Student: The target is an ATPase from Cyanophyceae, possibly just one domain of it: MDSIDKLLAELQAEYQQKNNEQPKQQPSIATPNIHPQSPKSASLIDKLLEEVKSDFEELDQAEKLRIQQELEQKRIRQEQIKAQRREALKQHAQDWLAKLDSFSPEGLWFERFAERYSSKLEAAIDYLQANEES

The starting minibinder is: SDESEKLIKELFKMINQLFRSYYEVMSQSGLDPEEKREELEQFMAMIEEMMALGEFIIEQEDVDEEQKERVEGMIEGLEDFYEELMEMAAELQ

The predicted pose of the binder on its target:
């Protein structure tokens, strides 16, 4: 993907540089050029450039769709991993709660903290997640 | 927000480390009353810093109501522990 975007940017930059080279209003030396450039030749070049650009855009669109699908699959997989970690923490939290001395300083703190939760287990899971480095 | 959640997780880690350190220090035999009082005052200072961080998190505009309630509960428990340490330190004078 990055190399296609890079190629398009380089092509656009080269085309813009050629157009920008003319703005100095250089006086055309006074030979009236009555031999106009062939419109077919200029039209063919413009058509070829447009076809190349269209082909890159079509490939870019398909690649963007593939990347989007890949990102969605990664998102789903990460949600599954988070759910598995939460289930593993659930067992750890149950064991921790069973061992917690409710009259210890940590136990007293936890009882106050847990009042805002629907269950002590949910509070314990939230607290113990701190042992997982993010 | 993700930034606020990161700070909340750091506060949880600090609280966990506080209690581990507290148990380790206060389980030592041989601390005389002055040494014990000094350790209690150090833990009180740590709790003050942690409560200040909690208040900072609550004041952030990108914190939602659930995150705010979690931090408020953390602070309330820390306030209770702080008062306990203050009473213990006063008894050792």
């Amino acid at each position: 993907m990055d190399s296609i975007d890079k190629l398009l940017a380089e092509l656009q930059a080269e085309y813009q540089q050629k157009n920008n080279e003319q703005p100095k209003q250089q006086p055309s030396i006074a030979t009236p050029n009555i031999h106009p450039q062939s419109p077919k030749s200029a039209s063919l070049i413009d058509k070829l450039l447009e076809e190349v650009k269209s082909d890159f855009e079509e490939l870019d669109q398909a690649e963007k769709l593939r990347i989007q699908q890949e990102l969605e699959q990664k998102r789903i997989r990460q949600e599954q991993i988070k759910a598995q970690r939460r289930e593993a923490l659930k067992q750890h939290a149950q064991d921790w709660l069973a061992k917690l001395d409710s009259f210890s300083p940590e136990g007293l703190w936890f009882e106050r903290f847990a009042e805002r939760y629907s269950s002590k287990l949910e509070a314990a899971i939230d607290y113990l997640q701190a042992n997982e480095e993010s | 927000s993700d930034e606020s959640e990161k700070l909340i997780k750091e506060l949880f880690k600090m609280i966990n480390q506080l209690f581990r350190s507290y148990y380790e220090v206060m389980s030592q035999s041989g601390l005389d009353p002055e040494e014990k009082r000094e350790e209690l005052e150090q833990f009180m200072a740590m709790i003050e810093e942690m409560m200040a961080l909690g208040e900072f998190i609550i004041e952030q505009e990108d914190v939602d109501e659930e995150q705010k309630e979690r931090v408020e509960g953390m602070i309330e428990g820390l306030e209770d522990f702080y008062e306990e340490l203050m009473e213990m330190a006063a008894e050792l004078q």

Tutor: All structures and effects here come from a prediction model and may not match real binding.

Student: What do R70K and M74A do?

Tutor: Together they are predicted to be beneficial. In the binder's third helix, Lys70 keeps arginine's contact with the target's Tyr117 and its salt bridge to Asp126. Ala74 retains the backbone hydrogen bond to the target's Trp109 and still meets Phe113, but gives up methionine's packing against Trp109. Smaller side chains may let the helix settle better, though neither replacement is tested alone. This becomes the running best.

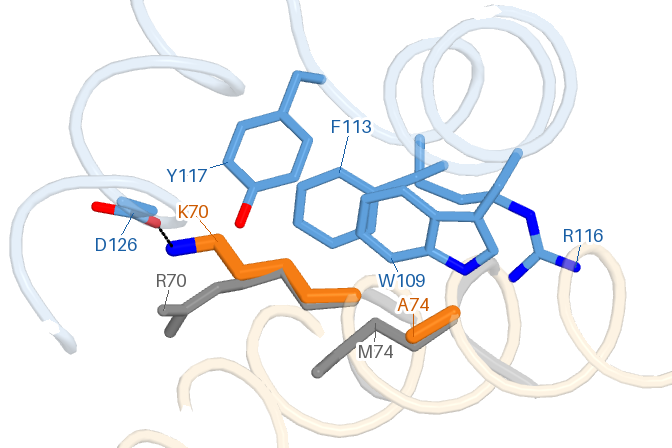
R70K and M74A near the target's Trp109, Phe113, Tyr117 and Asp126, with old side chains gray, new ones orange and target residues blue. In every panel, a dashed line is a polar contact in that particular model; only those that persist from model to model count as bonds in the text.

Student: What about adding K9T, I15V, N16G and E69Q?

Tutor: This candidate scores above the running best. In the first helix, Thr9 rests against the target's Ala130, which lysine only grazed, and Val15 keeps isoleucine's contacts with Trp109 and Tyr127. Gly16 gives up hydrogen bonds to the target's Tyr127 and Asn131, while Gln69 trades a salt bridge with Arg116 for hydrogen bonding and packing. The binder's Tyr23 also regains its hold on the target's Ser104, Pro105 and Glu106. A closer fit may outweigh the lost polar contacts. All four replacements carry forward, sharing the credit.

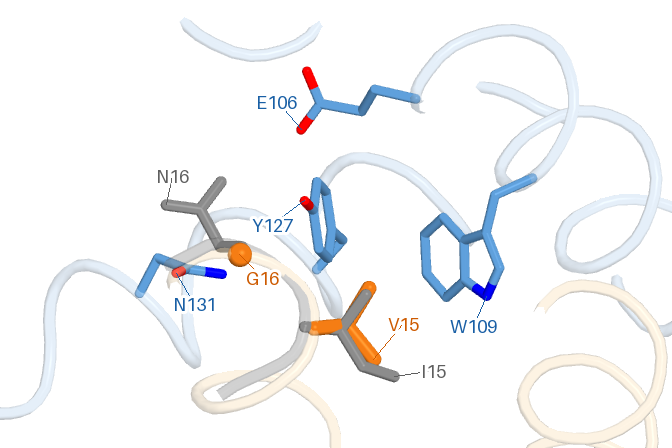
N16G and I15V beside the target's Trp109, Tyr127 and Asn131.

Student: And F12Y with E72D?

Tutor: The pair is predicted to be neutral, so the running best stays. Tyr12 still lies against the target's Phe113 and gains a backbone hydrogen bond with Asn131, but loses phenylalanine's contacts with Asp126 and Ala130. The shorter Asp72 still pairs with the target's Arg116, while the binder's Lys70 loses its salt bridge. Gains and losses may cancel.

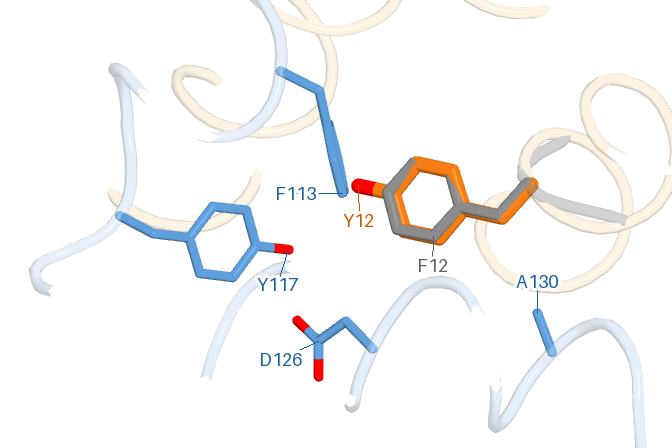
F12Y among the target's Phe113, Asp126 and Ala130.

Student: How do K70Y and E72W fare?

Tutor: They are predicted to be strongly deleterious, and the model cannot place the binder reliably. Lys70 and Glu72 formed salt bridges with the target's Asp126 and Arg116. Bulky, uncharged rings can replace neither and may also crowd the surface.

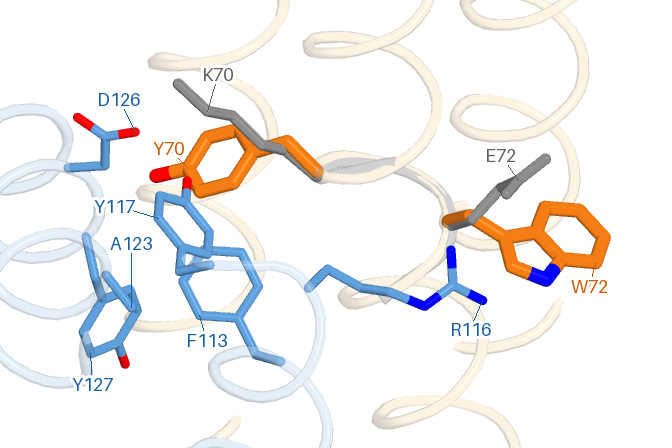
K70Y and E72W by the target's Arg116, Tyr117 and Asp126.

Student: What happens with T9F, V15M, Q69D and G73W?

Tutor: That candidate scores far below the running best, with no trustworthy docking. Thr9 and Val15 fitted against the target's Ala130, Trp109 and Tyr127, and Gln69 hydrogen-bonded to Arg116. Gly73 sat just off the target's Arg112, Phe113 and Arg116, where tryptophan may find no room, but any of the replacements could contribute.

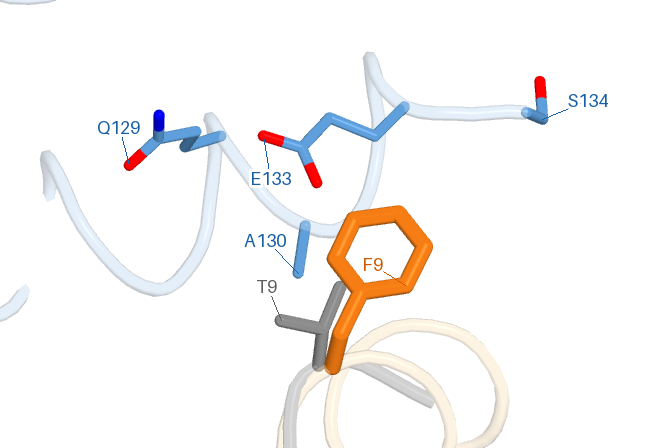
T9F near the target's Gln129, Ala130 and Glu133.

Student: Suppose we take Y23R and G77P?

Tutor: Predicted binding hardly changes. Tyr23 hydrogen-bonded to the target's Ser104 and the Glu106 backbone and leaned on Pro105; Arg23 exchanges this for a salt bridge to Glu106. Pro77 presses against the target's Trp109 and Arg112, which glycine scarcely reached, although proline can strain a helix. Neither is kept.

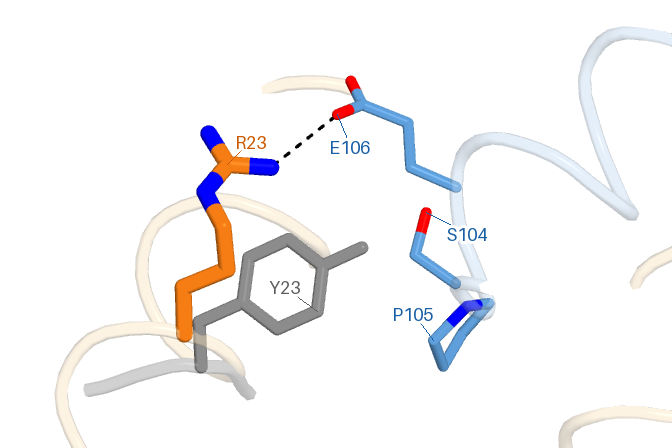
Y23R beside the target's Ser104, Pro105 and Glu106.

Student: What about F19L and F81L?

Tutor: This pair is predicted to bind more weakly. Leu81 still touches the target's Pro105, and Leu19 meets Pro105 and Glu106, but it no longer reaches Trp109. The binder shifts, and its Tyr23 loses hold of the target's Ser104 and Pro105. Broad aromatic rings probably fill this patch better than leucines do.

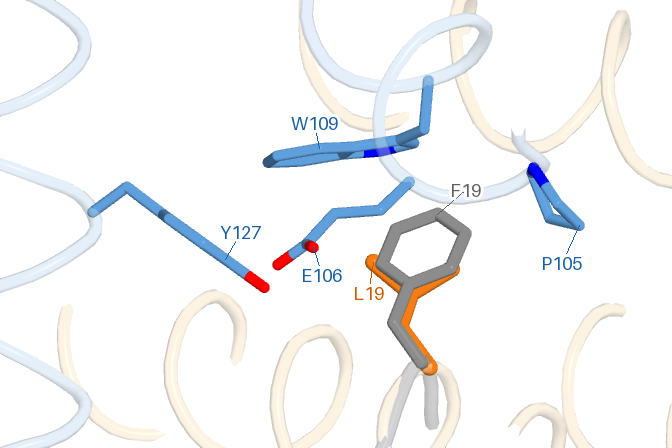
F19L by the target's Pro105, Glu106 and Trp109.

Student: And E61P with E76D?

Tutor: The effect is computed to be neutral, and neither is adopted. The binder's position 61 lies in a loop with no lasting target contact. Asp76 keeps glutamate's salt bridge to the target's Arg116 and adds another to Arg112, so either acid seems to suit these arginines.

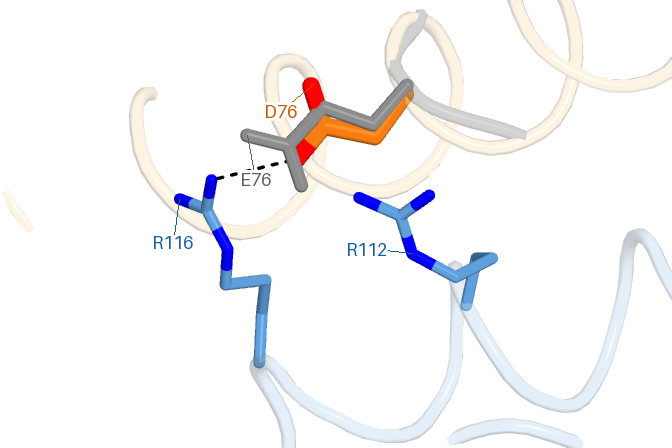
E76D with the target's Arg112 and Arg116.

Student: How does the set Y23K, M44L, Q69E and A74M do?

Tutor: It scores below the running best. Lys23 loses tyrosine's contacts without forming the salt bridge that arginine made, and position 44, in the second helix, stays clear of the target. Glu69 and Met74 restore their original contacts with the target's Arg116 and Trp109. The loss at position 23 is a plausible cause, but these two reversions may matter too.

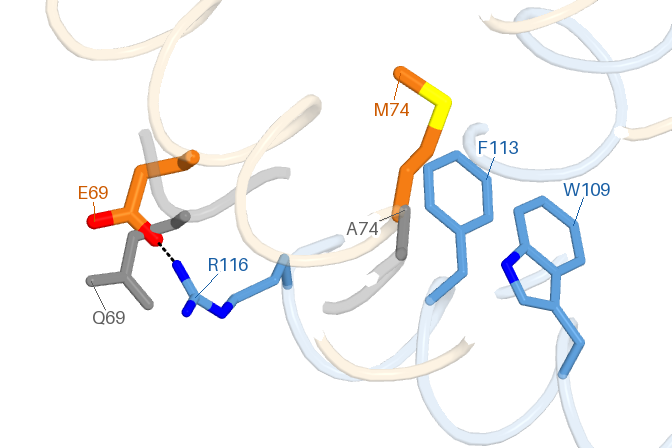
A74M and Q69E near the target's Trp109, Phe113 and Arg116.

Student: What do F12Y, F19E, K70L and L78A give?

Tutor: They are computed to be highly unfavorable, leaving the binder's placement uncertain. Tyr12 was tolerated earlier, so suspicion falls on the others. Glu19 would bring a negative charge beside the target's Glu106 and Trp109, Leu70 cannot pair with Asp126, and Ala78 offers Trp109 much less surface than leucine did.

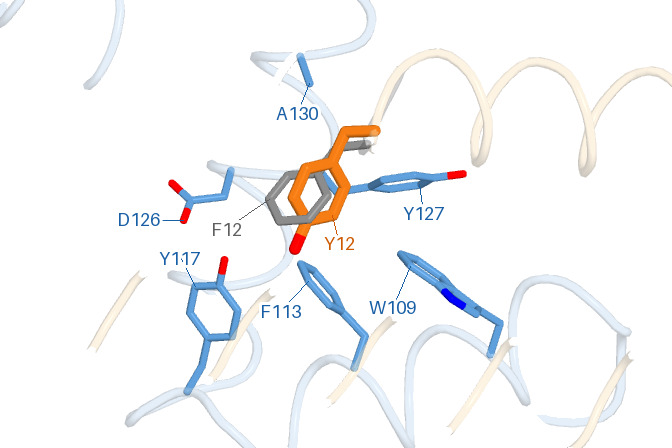
F12Y near the target's Phe113, Asp126, Tyr127 and Ala130.

Student: What about K13W, V15I, G77Q and D80Q?

Tutor: The prediction is for much weaker binding, with no dependable arrangement of the complex. Gln80 removes the charge that paired with the target's Arg112. Trp13 and Gln77 add bulk where the binder only brushed the target, near Ala130 and Trp109 respectively. Ile15 was already in the starting design, making it a less likely cause.

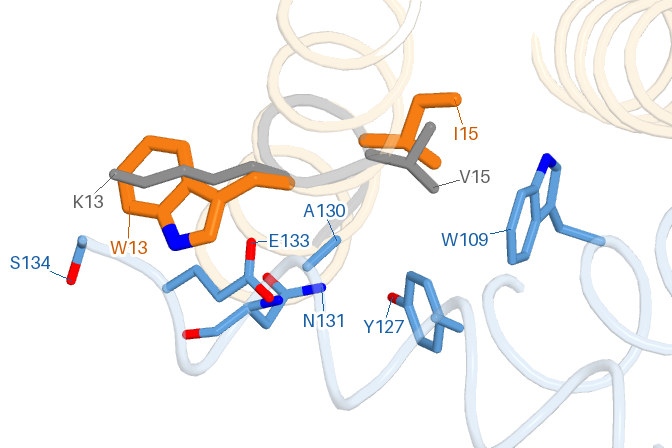
K13W and V15I by the target's Trp109, Tyr127, Ala130 and Glu133.

Student: And G16V, E72Y, A74F and L78F?

Tutor: This combination is predicted to be very deleterious. Val16 gains contact with the target's Tyr127 and Asn131, and Phe78 still meets Trp109. However, Tyr72 touches the target's Arg116 without glutamate's salt bridge, and Phe74 loses alanine's contact with Phe113. The binder moves, suggesting that the extra bulk displaces it.

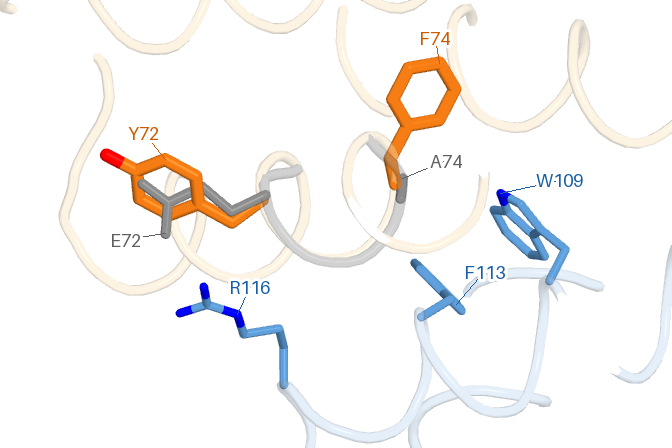
A74F and E72Y beside the target's Trp109, Phe113 and Arg116.

Student: How about F12V, K70R, A74M and L78W?

Tutor: The candidate falls far below the running best, and its position on the target is unresolved. Arg70 and Met74 were compatible with docking in the starting design. Valine may underfill the space Phe12 occupied against the target's Phe113, while tryptophan may overfill that of Leu78 against Trp109.

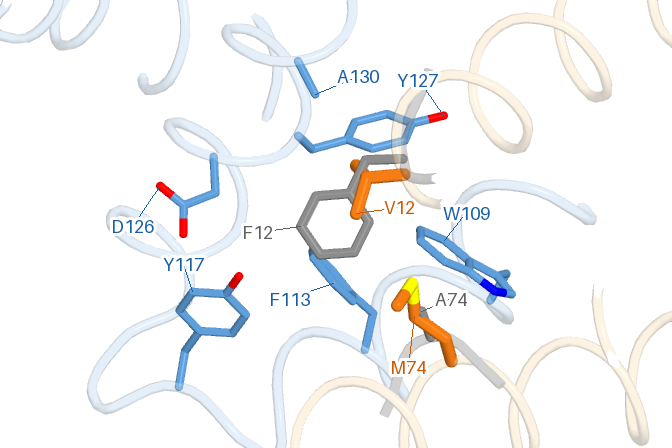
F12V and A74M among the target's Trp109, Phe113, Tyr127 and Ala130.

Student: What follows from Q17N, Y23R, Q42G and G77P?

Tutor: They score level with the running best, which stays. Arg23 again pairs with the target's Glu106, and Pro77 again meets Trp109 and Arg112. Asn17, like glutamine, only skims the target's Asn131, and position 42 makes no stable contact, so these additions seem to matter little.

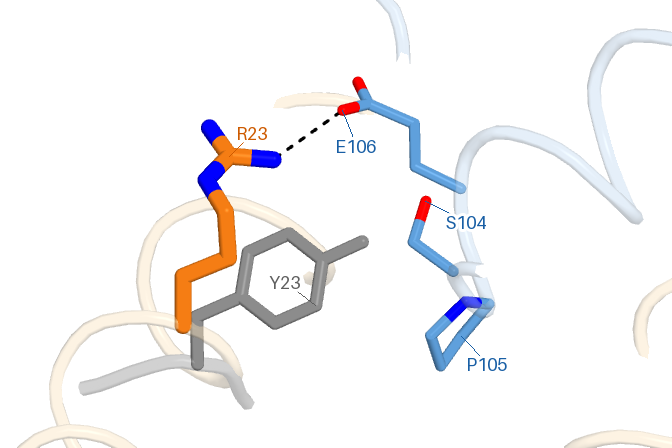
Y23R next to the target's Ser104, Pro105 and Glu106.

Student: And F12V with F19I?

Tutor: The pair is predicted to bind much more weakly. Val12 still touches the target's Phe113 and Ala130, exchanging Asp126 for Tyr127. Ile19 keeps only Glu106, losing the target's Pro105 and Trp109. The binder's Glu76 also ends up near the target's like-charged Glu115. Greasiness alone seems insufficient: these smaller, branched side chains probably cannot cover what the rings did.

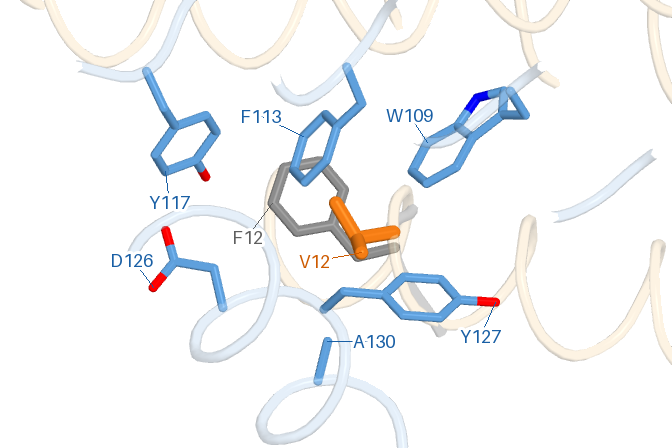
F12V amid the target's Phe113, Asp126, Tyr127 and Ala130.

Student: What do F19H, R20E, E72Q and E76F do?

Tutor: They are computed to be strongly unfavorable, and no convincing complex emerges. Gln72 and Phe76 remove acids that paired with the target's Arg116, and His19 puts a smaller, more polar ring where phenylalanine met Pro105 and Trp109. Arg20 hardly reached the target, so its part is unclear.

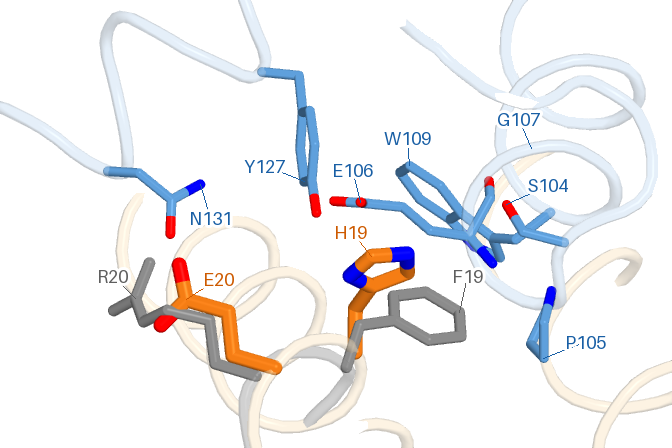
F19H and R20E near the target's Pro105, Glu106, Trp109 and Asn131.

Student: What about F12Y and K70H?

Tutor: These are predicted to be neutral and are not kept. Tyr12 preserves phenylalanine's contacts and adds a backbone hydrogen bond with the target's Asn131. His70 loses the salt bridge to the target's Asp126, but hydrogen-bonds to Tyr117 and touches Arg116, which may compensate.

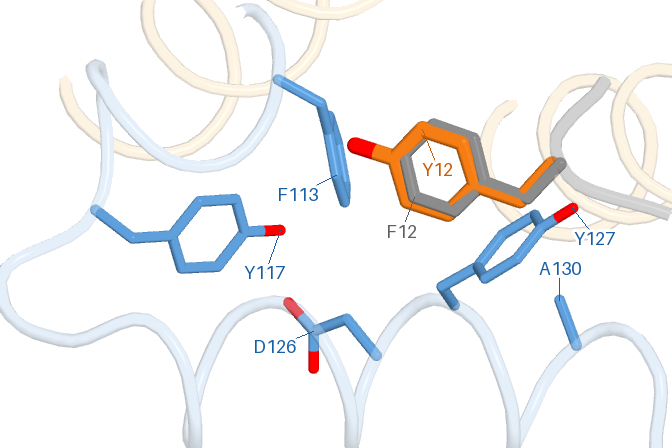
F12Y with the target's Phe113, Asp126, Tyr127 and Ala130.

Student: And F12W, K70E, A74L and L78E?

Tutor: That set is predicted to be severely deleterious, with no credible binding position. Glu70 would face the target's Asp126 with a like charge, and Glu78 would put an acid where leucine lay against Trp109. Trp12 and Leu74 may also crowd the target's Phe113, though the causes cannot be separated.

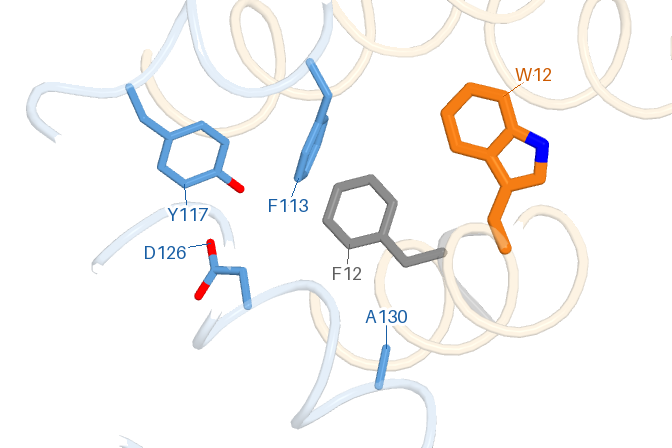
F12W beside the target's Phe113, Tyr117, Asp126 and Ala130.

Student: Which design is best overall?

Tutor: The second candidate, carrying K9T, I15V, N16G, E69Q, R70K and M74A. It scores far above the start, and its interface is predicted with confidence: SDESEKLITELFKMVGQLFRSYYEVMSQSGLDPEEKREELEQFMAMIEEMMALGEFIIEQEDVDEEQKQKVEGAIEGLEDFYEELMEMAAELQ

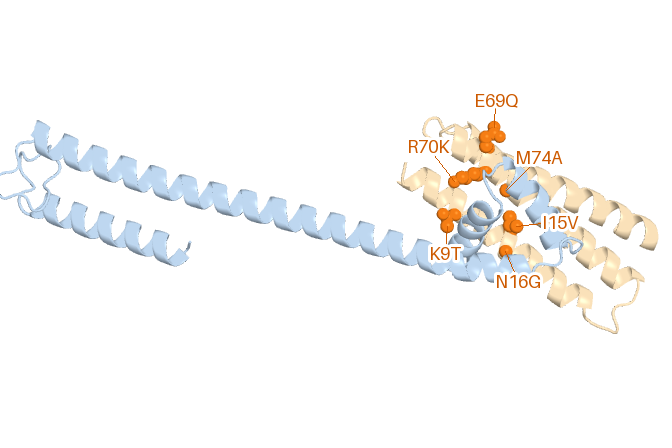
The final complex, with the target pale blue, the binder pale orange and side chains that differ from the start as orange spheres.

Student: What does this target want from a binder?

Tutor: The predictions favor two helices covering the target's Pro105, Trp109, Phe113 and Tyr127. On the binder, that means phenylalanine or tyrosine at 12, phenylalanine at 19, and nonpolar support from Val15, Tyr22, Leu78 and Phe81. Tyr23 suits the target's Ser104 to Glu106, with arginine tolerated alongside Pro77. Small residues at 9, 16, 73 and 74 appear to allow a close fit.

Around this patch, they favor acids at the binder's 72, 76 and 80 facing the target's Arg112 and Arg116, with Gln69 hydrogen-bonding nearby. Position 70 suits lysine, or histidine alongside Tyr12.

They disfavor shrinking the binder's phenylalanines, adding bulk at tight spots, putting acids against the target's Trp109 or Asp126, and removing the acids that face its arginines. Most of these lessons come from combined replacements, so the pattern is firmer than the verdict on any single residue.